Scientist: The target is nicotinate-nucleotide adenylyltransferase from Flavobacteriaceae, possibly a single domain of it, and the site lies mostly on beta strands. The binder is a nanobody, numbered sequentially rather than by an antibody scheme.

The target sequence is: MVAFVVQLYAQDPIQLPEITVVAKNYKYLNQTDSKDATLPVKLLQQKVANYDVKSQDFYSENYDYYTVSFYIPEGKVFAEYDSEGNIIRTIERYKDIALPKEITSAILKRFPKWTITKDIYLIRYNEKDGSKMKYKIALENGMERLKVKLDGAGNFL

The starting nanobody is: QVQLVESVGGLVQPGDSLRLSCAASGPNFDRYAMAWFRQVPGKEREFVSHILLDWVTEYADSVEGRFTISRDSAKRTVYLQMNTLAPEDTAAYYCAAIPIHELDDPRSLDYASWGQGTLVTVSS

Predicted starting complex, target first:
Amino acid sequence: MVAFVVQLYAQDPIQLPEITVVAKNYKYLNQTDSKDATLPVKLLQQKVANYDVKSQDFYSENYDYYTVSFYIPEGKVFAEYDSEGNIIRTIERYKDIALPKEITSAILKRFPKWTITKDIYLIRYNEKDGSKMKYKIALENGMERLKVKLDGAGNFL
Amino acid sequence: QVQLVESVGGLVQPGDSLRLSCAASGPNFDRYAMAWFRQVPGKEREFVSHILLDWVTEYADSVEGRFTISRDSAKRTVYLQMNTLAPEDTAAYYCAAIPIHELDDPRSLDYASWGQGTLVTVSS
């Protein structure tokens, strides 16, 4: 019996089988994922999508809804889950992230002599309506300062 | 169930600033979304501002840029900083709260708890 356990440690290197991992909350990921998002934002959204509410110490069969907050240096996410672990809604806010080309192009077209100094990226998602995105952008031109808002398509609000 | 008590309002002149506070009693303050509404006699109560957690804020168009909502979880208090007040801001101001999971439209009157209101008068 002791030799059997030791031989398990000494076996050939195991080539793990290819495993397809399916995210629990695909709709959330599809609606909020951005090609241009930085890695920390993408990793946080993956963590939110795969969060196992049922395995947590606060879980109780008596609750219909669970709220969870996630924090990283770049931003934060508020997520609401049903008792099955499906995302009902999220609110996300990120600071000073890389902006999509559609957004920077729209800004440069309207404000060609201005410099982007700060940005805030806001995402709201719910199961019924999908996602909405908003950018709040700080601009500077010498001593002048301006704040503008755009939607996810680059339309000024 | 949470109980809400607004600070004393006041009589101010156009251009003045005033800060309202709303103290919440009861446990789990952090599980509530908070809002300010106002009402002129004879009119419907109207949305002023909303805060969820300490960072998701909304404002009515008529006050955006002039009013700021904030909250302090340690003091279980929500604030409304009102700058550049005008006579049209004269109203009874109400603090409101709703459990986060019950919140649908932050601008609607469907809040679960309300303060008694406090009068703010901006002289004309």

Colleague: All structures and outcomes here come from a structural model, so they are plausible predictions that no measurement has checked. Each round is compared with the template, the best design so far. The starting nanobody has no reliable pose on the target.

Scientist: Does D54→S, in CDR2, compromise recognition of the target?

Colleague: Yes, predicted recognition is compromised. Neither version docks convincingly, so contacts cannot say why. D54 stays.

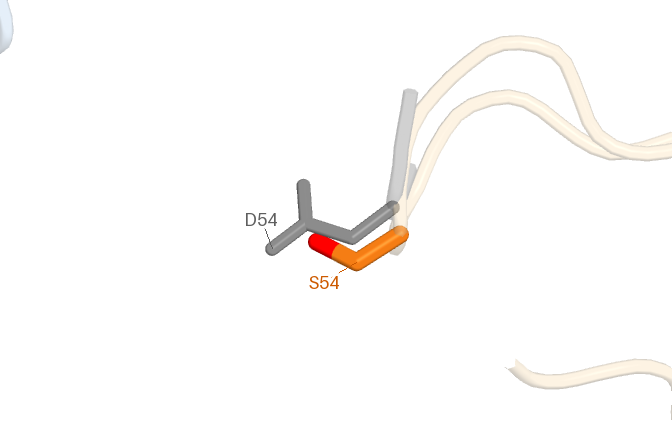
D54→S, with the old binder overlaid on the new pose, the old side chain gray and the new orange; target residues, blue in close-ups, are too distant to appear. The close-ups each come from a single predicted structure, whose polar contacts are dashed; the text goes by what most predictions agree on, which may be fewer bonds.

Scientist: Tell me whether the H101→R variant, in CDR3, gains or loses affinity.

Colleague: It loses predicted affinity. There is still no dependable pose to interpret, and H101 stays.

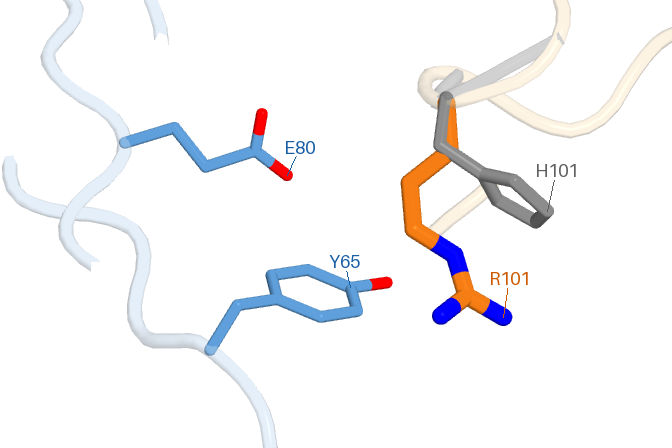
H101→R near target Y65 and E80, with the old binder overlaid on the new pose.

Scientist: Does W55→Y, in CDR2, improve binding?

Colleague: No, it makes modelled binding worse. With both placements uncertain, the cause is unclear. The template keeps W55.

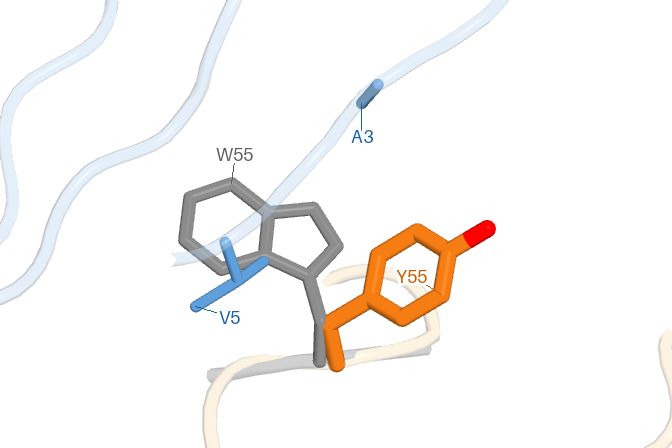
W55→Y near target A3 and V5, with the old binder overlaid on the new pose.

Scientist: Does T57→I, in CDR2, compromise recognition?

Colleague: No, predicted recognition improves, and I57 enters the template. A pose now emerges, although I57 makes no lasting target contact. Its effect may be indirect, perhaps through the shape of CDR2.

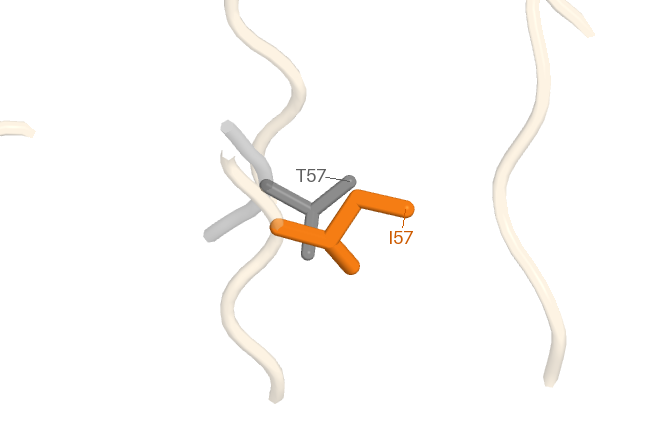
T57→I, with no target residue close enough to show.

Scientist: Tell me whether L52→Y, in CDR2, gains or loses affinity.

Colleague: It loses a great deal of predicted affinity and is dropped. Leucine grazes target I91, whereas tyrosine leaves the nanobody without a reliable pose. The rigid ring may not fit.

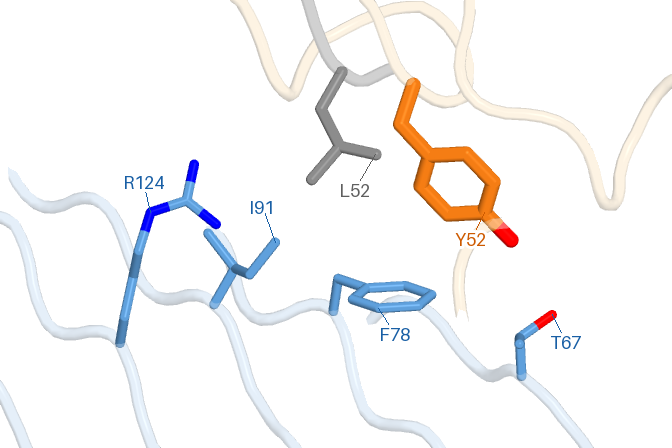
L52→Y with target T67, F78, I91 and R124.

Scientist: Does L52→M improve binding?

Colleague: Yes, computed binding improves, and M52 is carried forward. Where leucine only brushes target I91, methionine rests against both I91 and F78. A flexible nonpolar chain probably reaches this hydrophobic patch without the bulk of a ring.

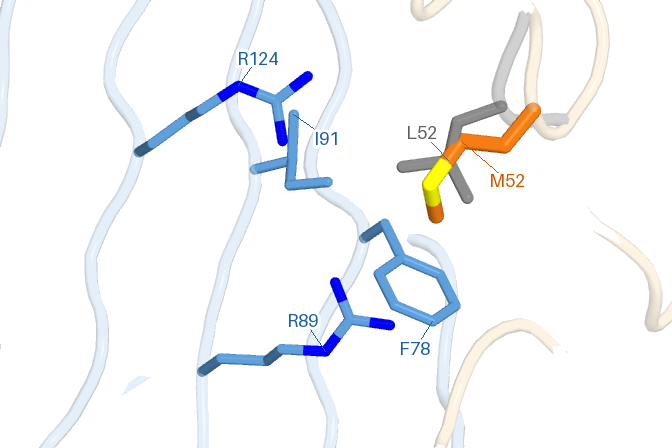
L52→M with target F78, R89, I91 and R124.

Scientist: Do R31→T in CDR1, V56→Y in CDR2 and D104→S in CDR3 together compromise recognition?

Colleague: No, predicted recognition improves, and all three join the template. Binder V56 packs only against target I91, while Y56 also reaches target L122 and R124, hydrogen bonding to the arginine. Position 31 gives up a faint touch on target T67, and position 104, previously without steady contact, skims target R124 and D129.

Elsewhere, binder L53, E58 and P106 gain contacts with target I91, K134 and R124 respectively, while binder M52 leaves target F78 and binder W55 leaves target V77. No single mutation can take the credit.

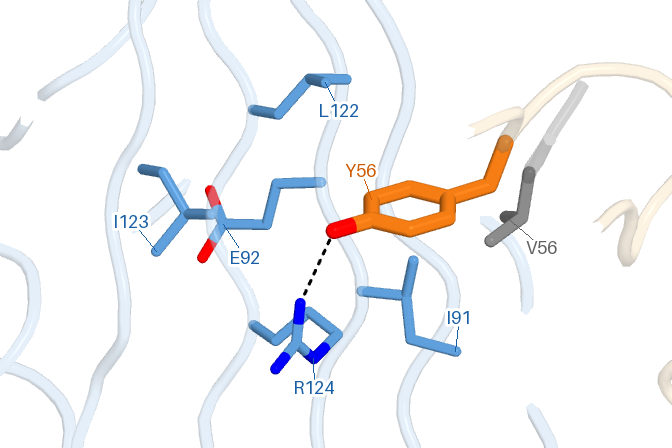
V56→Y with target I91, E92, L122, I123 and R124.

Scientist: Tell me whether H101→Q gains or loses affinity.

Colleague: Predicted affinity falls sharply, so H101 stays. The histidine lies against target Y65 and E80, hydrogen bonds to E80, and has a backbone hydrogen bond with target R89. With glutamine, the pose becomes uncertain. Glutamine can hydrogen bond too, which suggests that the ring's shape matters.

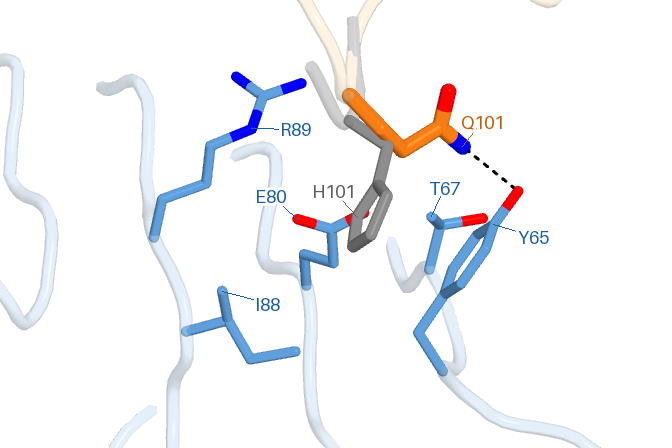
H101→Q with target Y65, E80 and R89.

Scientist: Does I100→R, in CDR3, improve binding?

Colleague: No, modelled binding worsens, and I100 stays. Both residues contact target F78. Arginine makes a backbone hydrogen bond with target R89 but brings its positive charge close, probably causing repulsion. Binder H101 also loses target E80, and binder E58 loses its salt bridge to target K134.

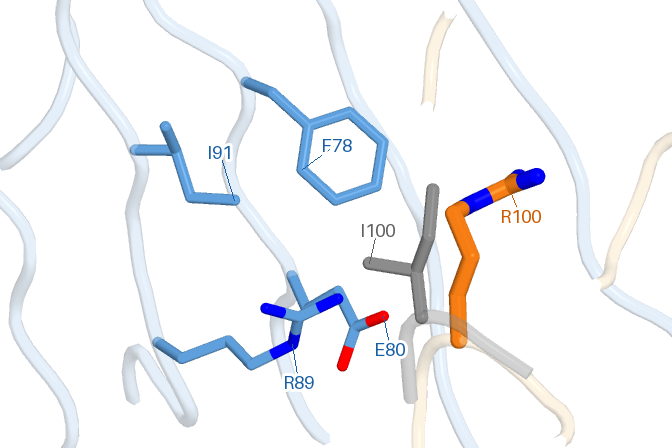
I100→R with target F78, E80, R89 and I91.

Scientist: Does Y59→F, in CDR2, compromise recognition?

Colleague: No, predicted recognition is essentially unaffected. Either ring only grazes target K149, so the hydroxyl seems dispensable. The template retains Y59.

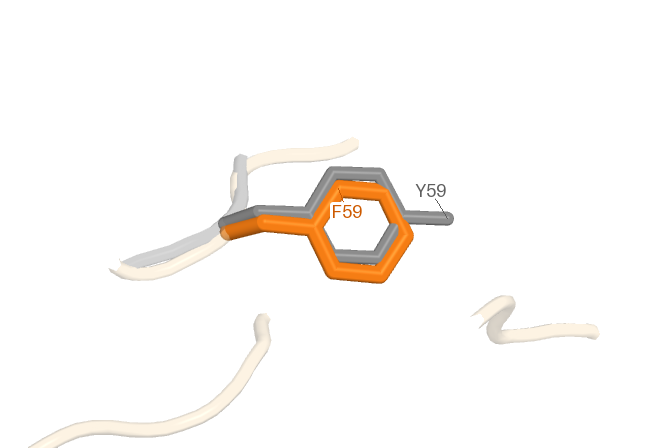
Y59→F, with no target residue close enough to show.

Scientist: Tell me whether L53→W, in CDR2, gains or loses affinity.

Colleague: It loses heavily in computed affinity, so L53 stays. Leucine sits against target F78 and I91, while the tryptophan variant has no convincing pose. The indole is probably too large for that space.

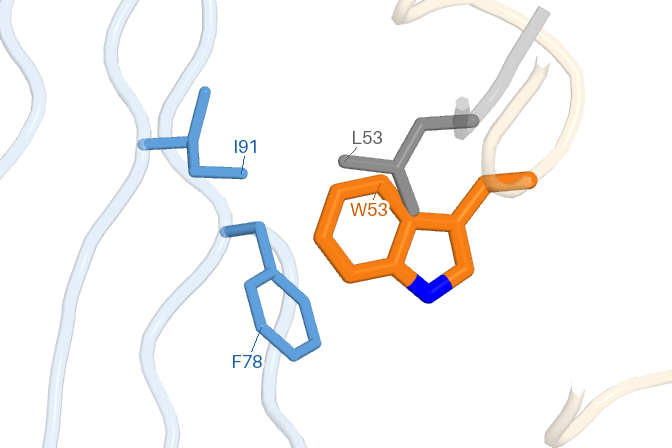
L53→W with target F78 and I91.

Scientist: Does E58→S, in CDR2, improve binding?

Colleague: No, it makes predicted binding much worse. Glutamate forms salt bridges with target R124 and K134, whereas the short, neutral serine holds neither. Binder L53, Y56 and P106 also lose packing, suggesting that the charge pairs steady the wider interface. E58 stays.

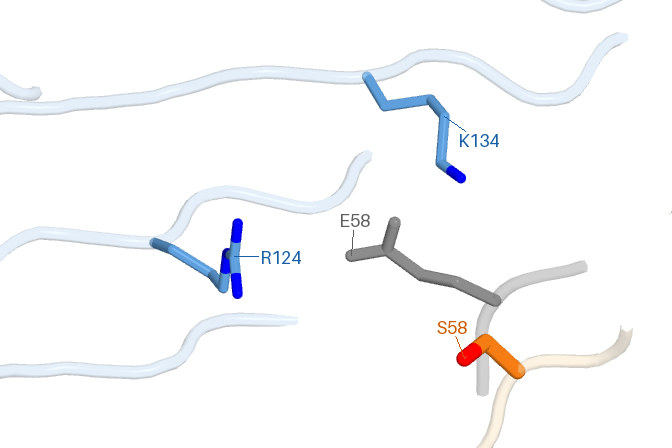
E58→S with target R124 and K134.

Scientist: Does R107→H, in CDR3, compromise recognition?

Colleague: No, modelled recognition improves, and H107 joins the template. Arginine puts positive charge near target K134 and K149. Histidine, mostly neutral, just brushes target R124, so relief of repulsion is the likely benefit. Binder Y56 trades its hydrogen bond to target R124 for packing against target E92 and I123, and binder S104 gains a backbone hydrogen bond with target N126.

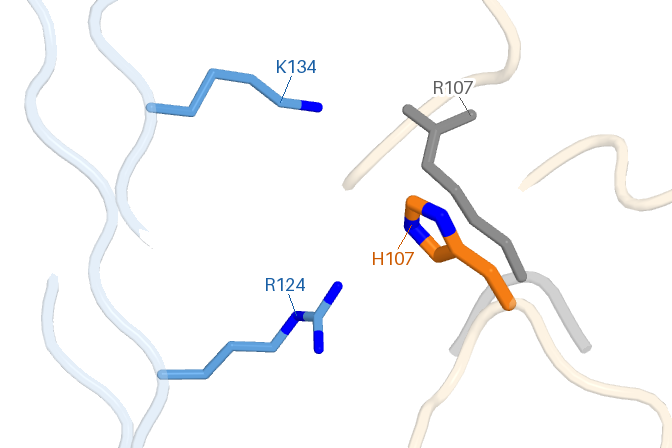
R107→H with target R124 and K134.

Scientist: Tell me whether Y56→I gains or loses affinity.

Colleague: It suffers a large predicted loss, so Y56 stays. Tyrosine spans target I91, E92, L122, I123 and R124, while isoleucine reaches only target F78 and I91. The pose shifts, and although binder M52 regains target F78, binder L53 and W55 lose packing. Hydrophobicity alone seems unable to replace the ring's reach.

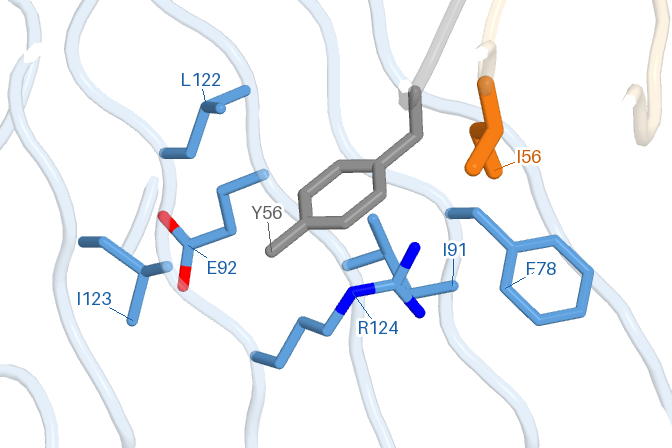
Y56→I with target F78, I91, E92, L122, I123 and R124.

Scientist: Does Y59→W improve binding?

Colleague: No, computed binding is far worse, and Y59 stays. Tryptophan keeps the light touch on target K149 and adds one on target K136. However, binder Y56 loses target E92 and I123, and binder S104 loses target N126. The larger ring may nudge the interface out of alignment.

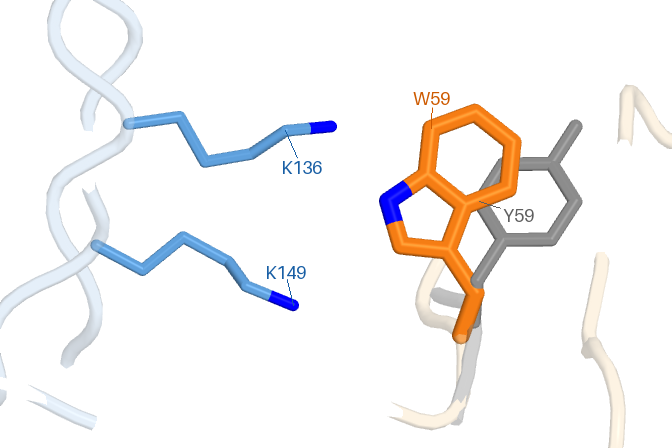
Y59→W with target K136 and K149.

Scientist: Does I100→L compromise recognition?

Colleague: No, predicted recognition is about the same, and the template keeps I100. Leucine retains target F78 and adds target I91, but lacks isoleucine's backbone hydrogen bond with target R89. These changes may offset each other.

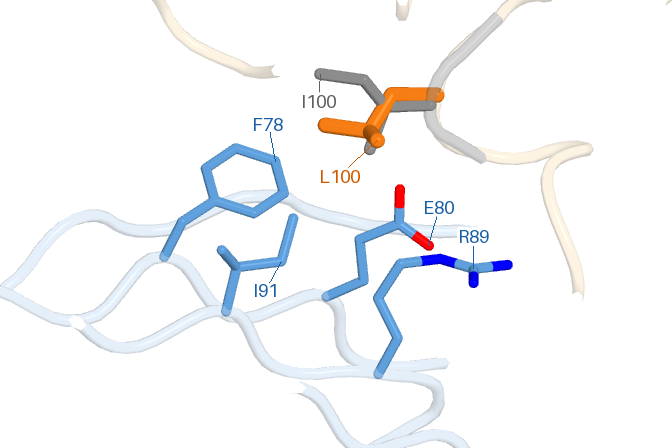
I100→L with target F78, E80, R89 and I91.

Scientist: Tell me whether H107→W gains or loses affinity.

Colleague: It loses predicted affinity, so H107 stays. Both rings merely skim target R124. Binder Y56 recovers its hydrogen bond to that arginine, and binder D105 gains a salt bridge to target K132. But Y56 loses target E92 and I123, and binder S104 loses target N126, so the added bulk may disturb more useful contacts.

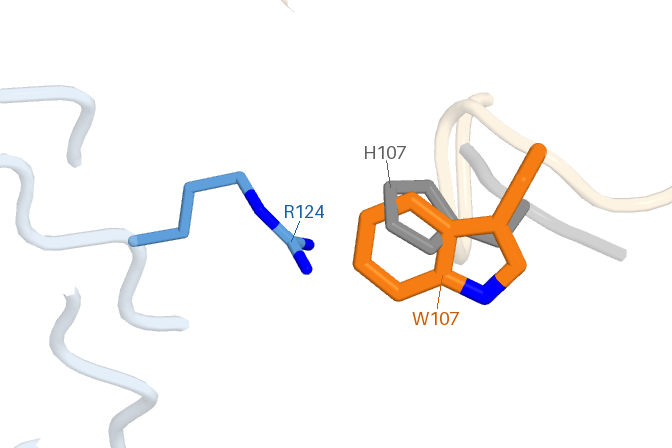
H107→W with target R124.

Scientist: Does Y56→N improve binding?

Colleague: No, it makes modelled binding much worse, and Y56 stays. Of tyrosine's partners, asparagine keeps only target I91. Binder W55, E64 and S104 also lose contacts with target E92, K149 and N126 respectively. Like isoleucine, asparagine seems too small to cover this surface.

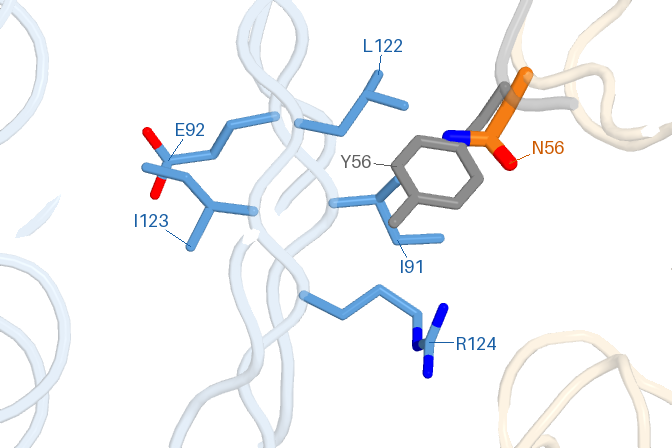
Y56→N with target I91, E92, L122, I123 and R124.

Scientist: Which design is best overall?

Colleague: The template carrying R31→T, L52→M, V56→Y, T57→I, D104→S and R107→H. It is predicted to bind far better than the start, with a confidently modelled interface.

Its sequence is: QVQLVESVGGLVQPGDSLRLSCAASGPNFDTYAMAWFRQVPGKEREFVSHIMLDWYIEYADSVEGRFTISRDSAKRTVYLQMNTLAPEDTAAYYCAAIPIHELSDPHSLDYASWGQGTLVTVSS

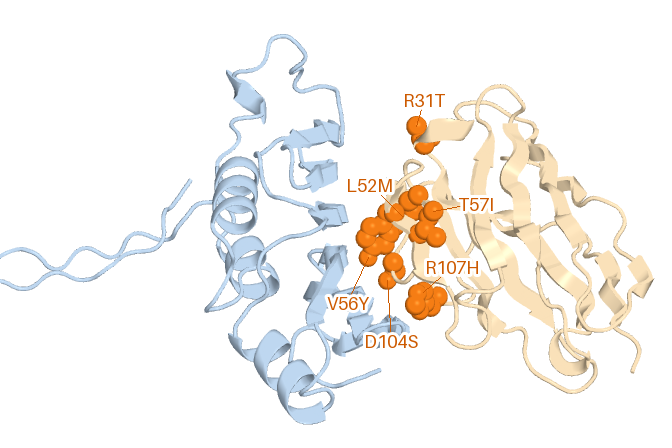
The final complex, with the target pale blue, the binder pale orange and the mutated side chains as orange spheres.

Scientist: What does this target want from a binder?

Colleague: The predictions favor nonpolar cover over target F78 and I91, supplied by binder M52, L53, W55 and isoleucine or leucine at 100. They favor tyrosine at binder 56, reaching across to target R124, and histidine at 101, against target Y65 and E80. Binder I57 helps without steady contact.

They also favor acidic partners for the target's basic residues, most clearly binder E58 for target R124 and K134. Binder D105 pairs with target R124, framework D61 with target K149, and framework E64 with target K136 and K149, though no round tests those three.

In the binder, the predictions argue against arginine at 100 or 107, near the target's positive charges, and against shrinking Y56 or removing E58's charge. They also disfavor bulky rings where room appears limited: tyrosine at 52, and tryptophan at 53, 59 or 107.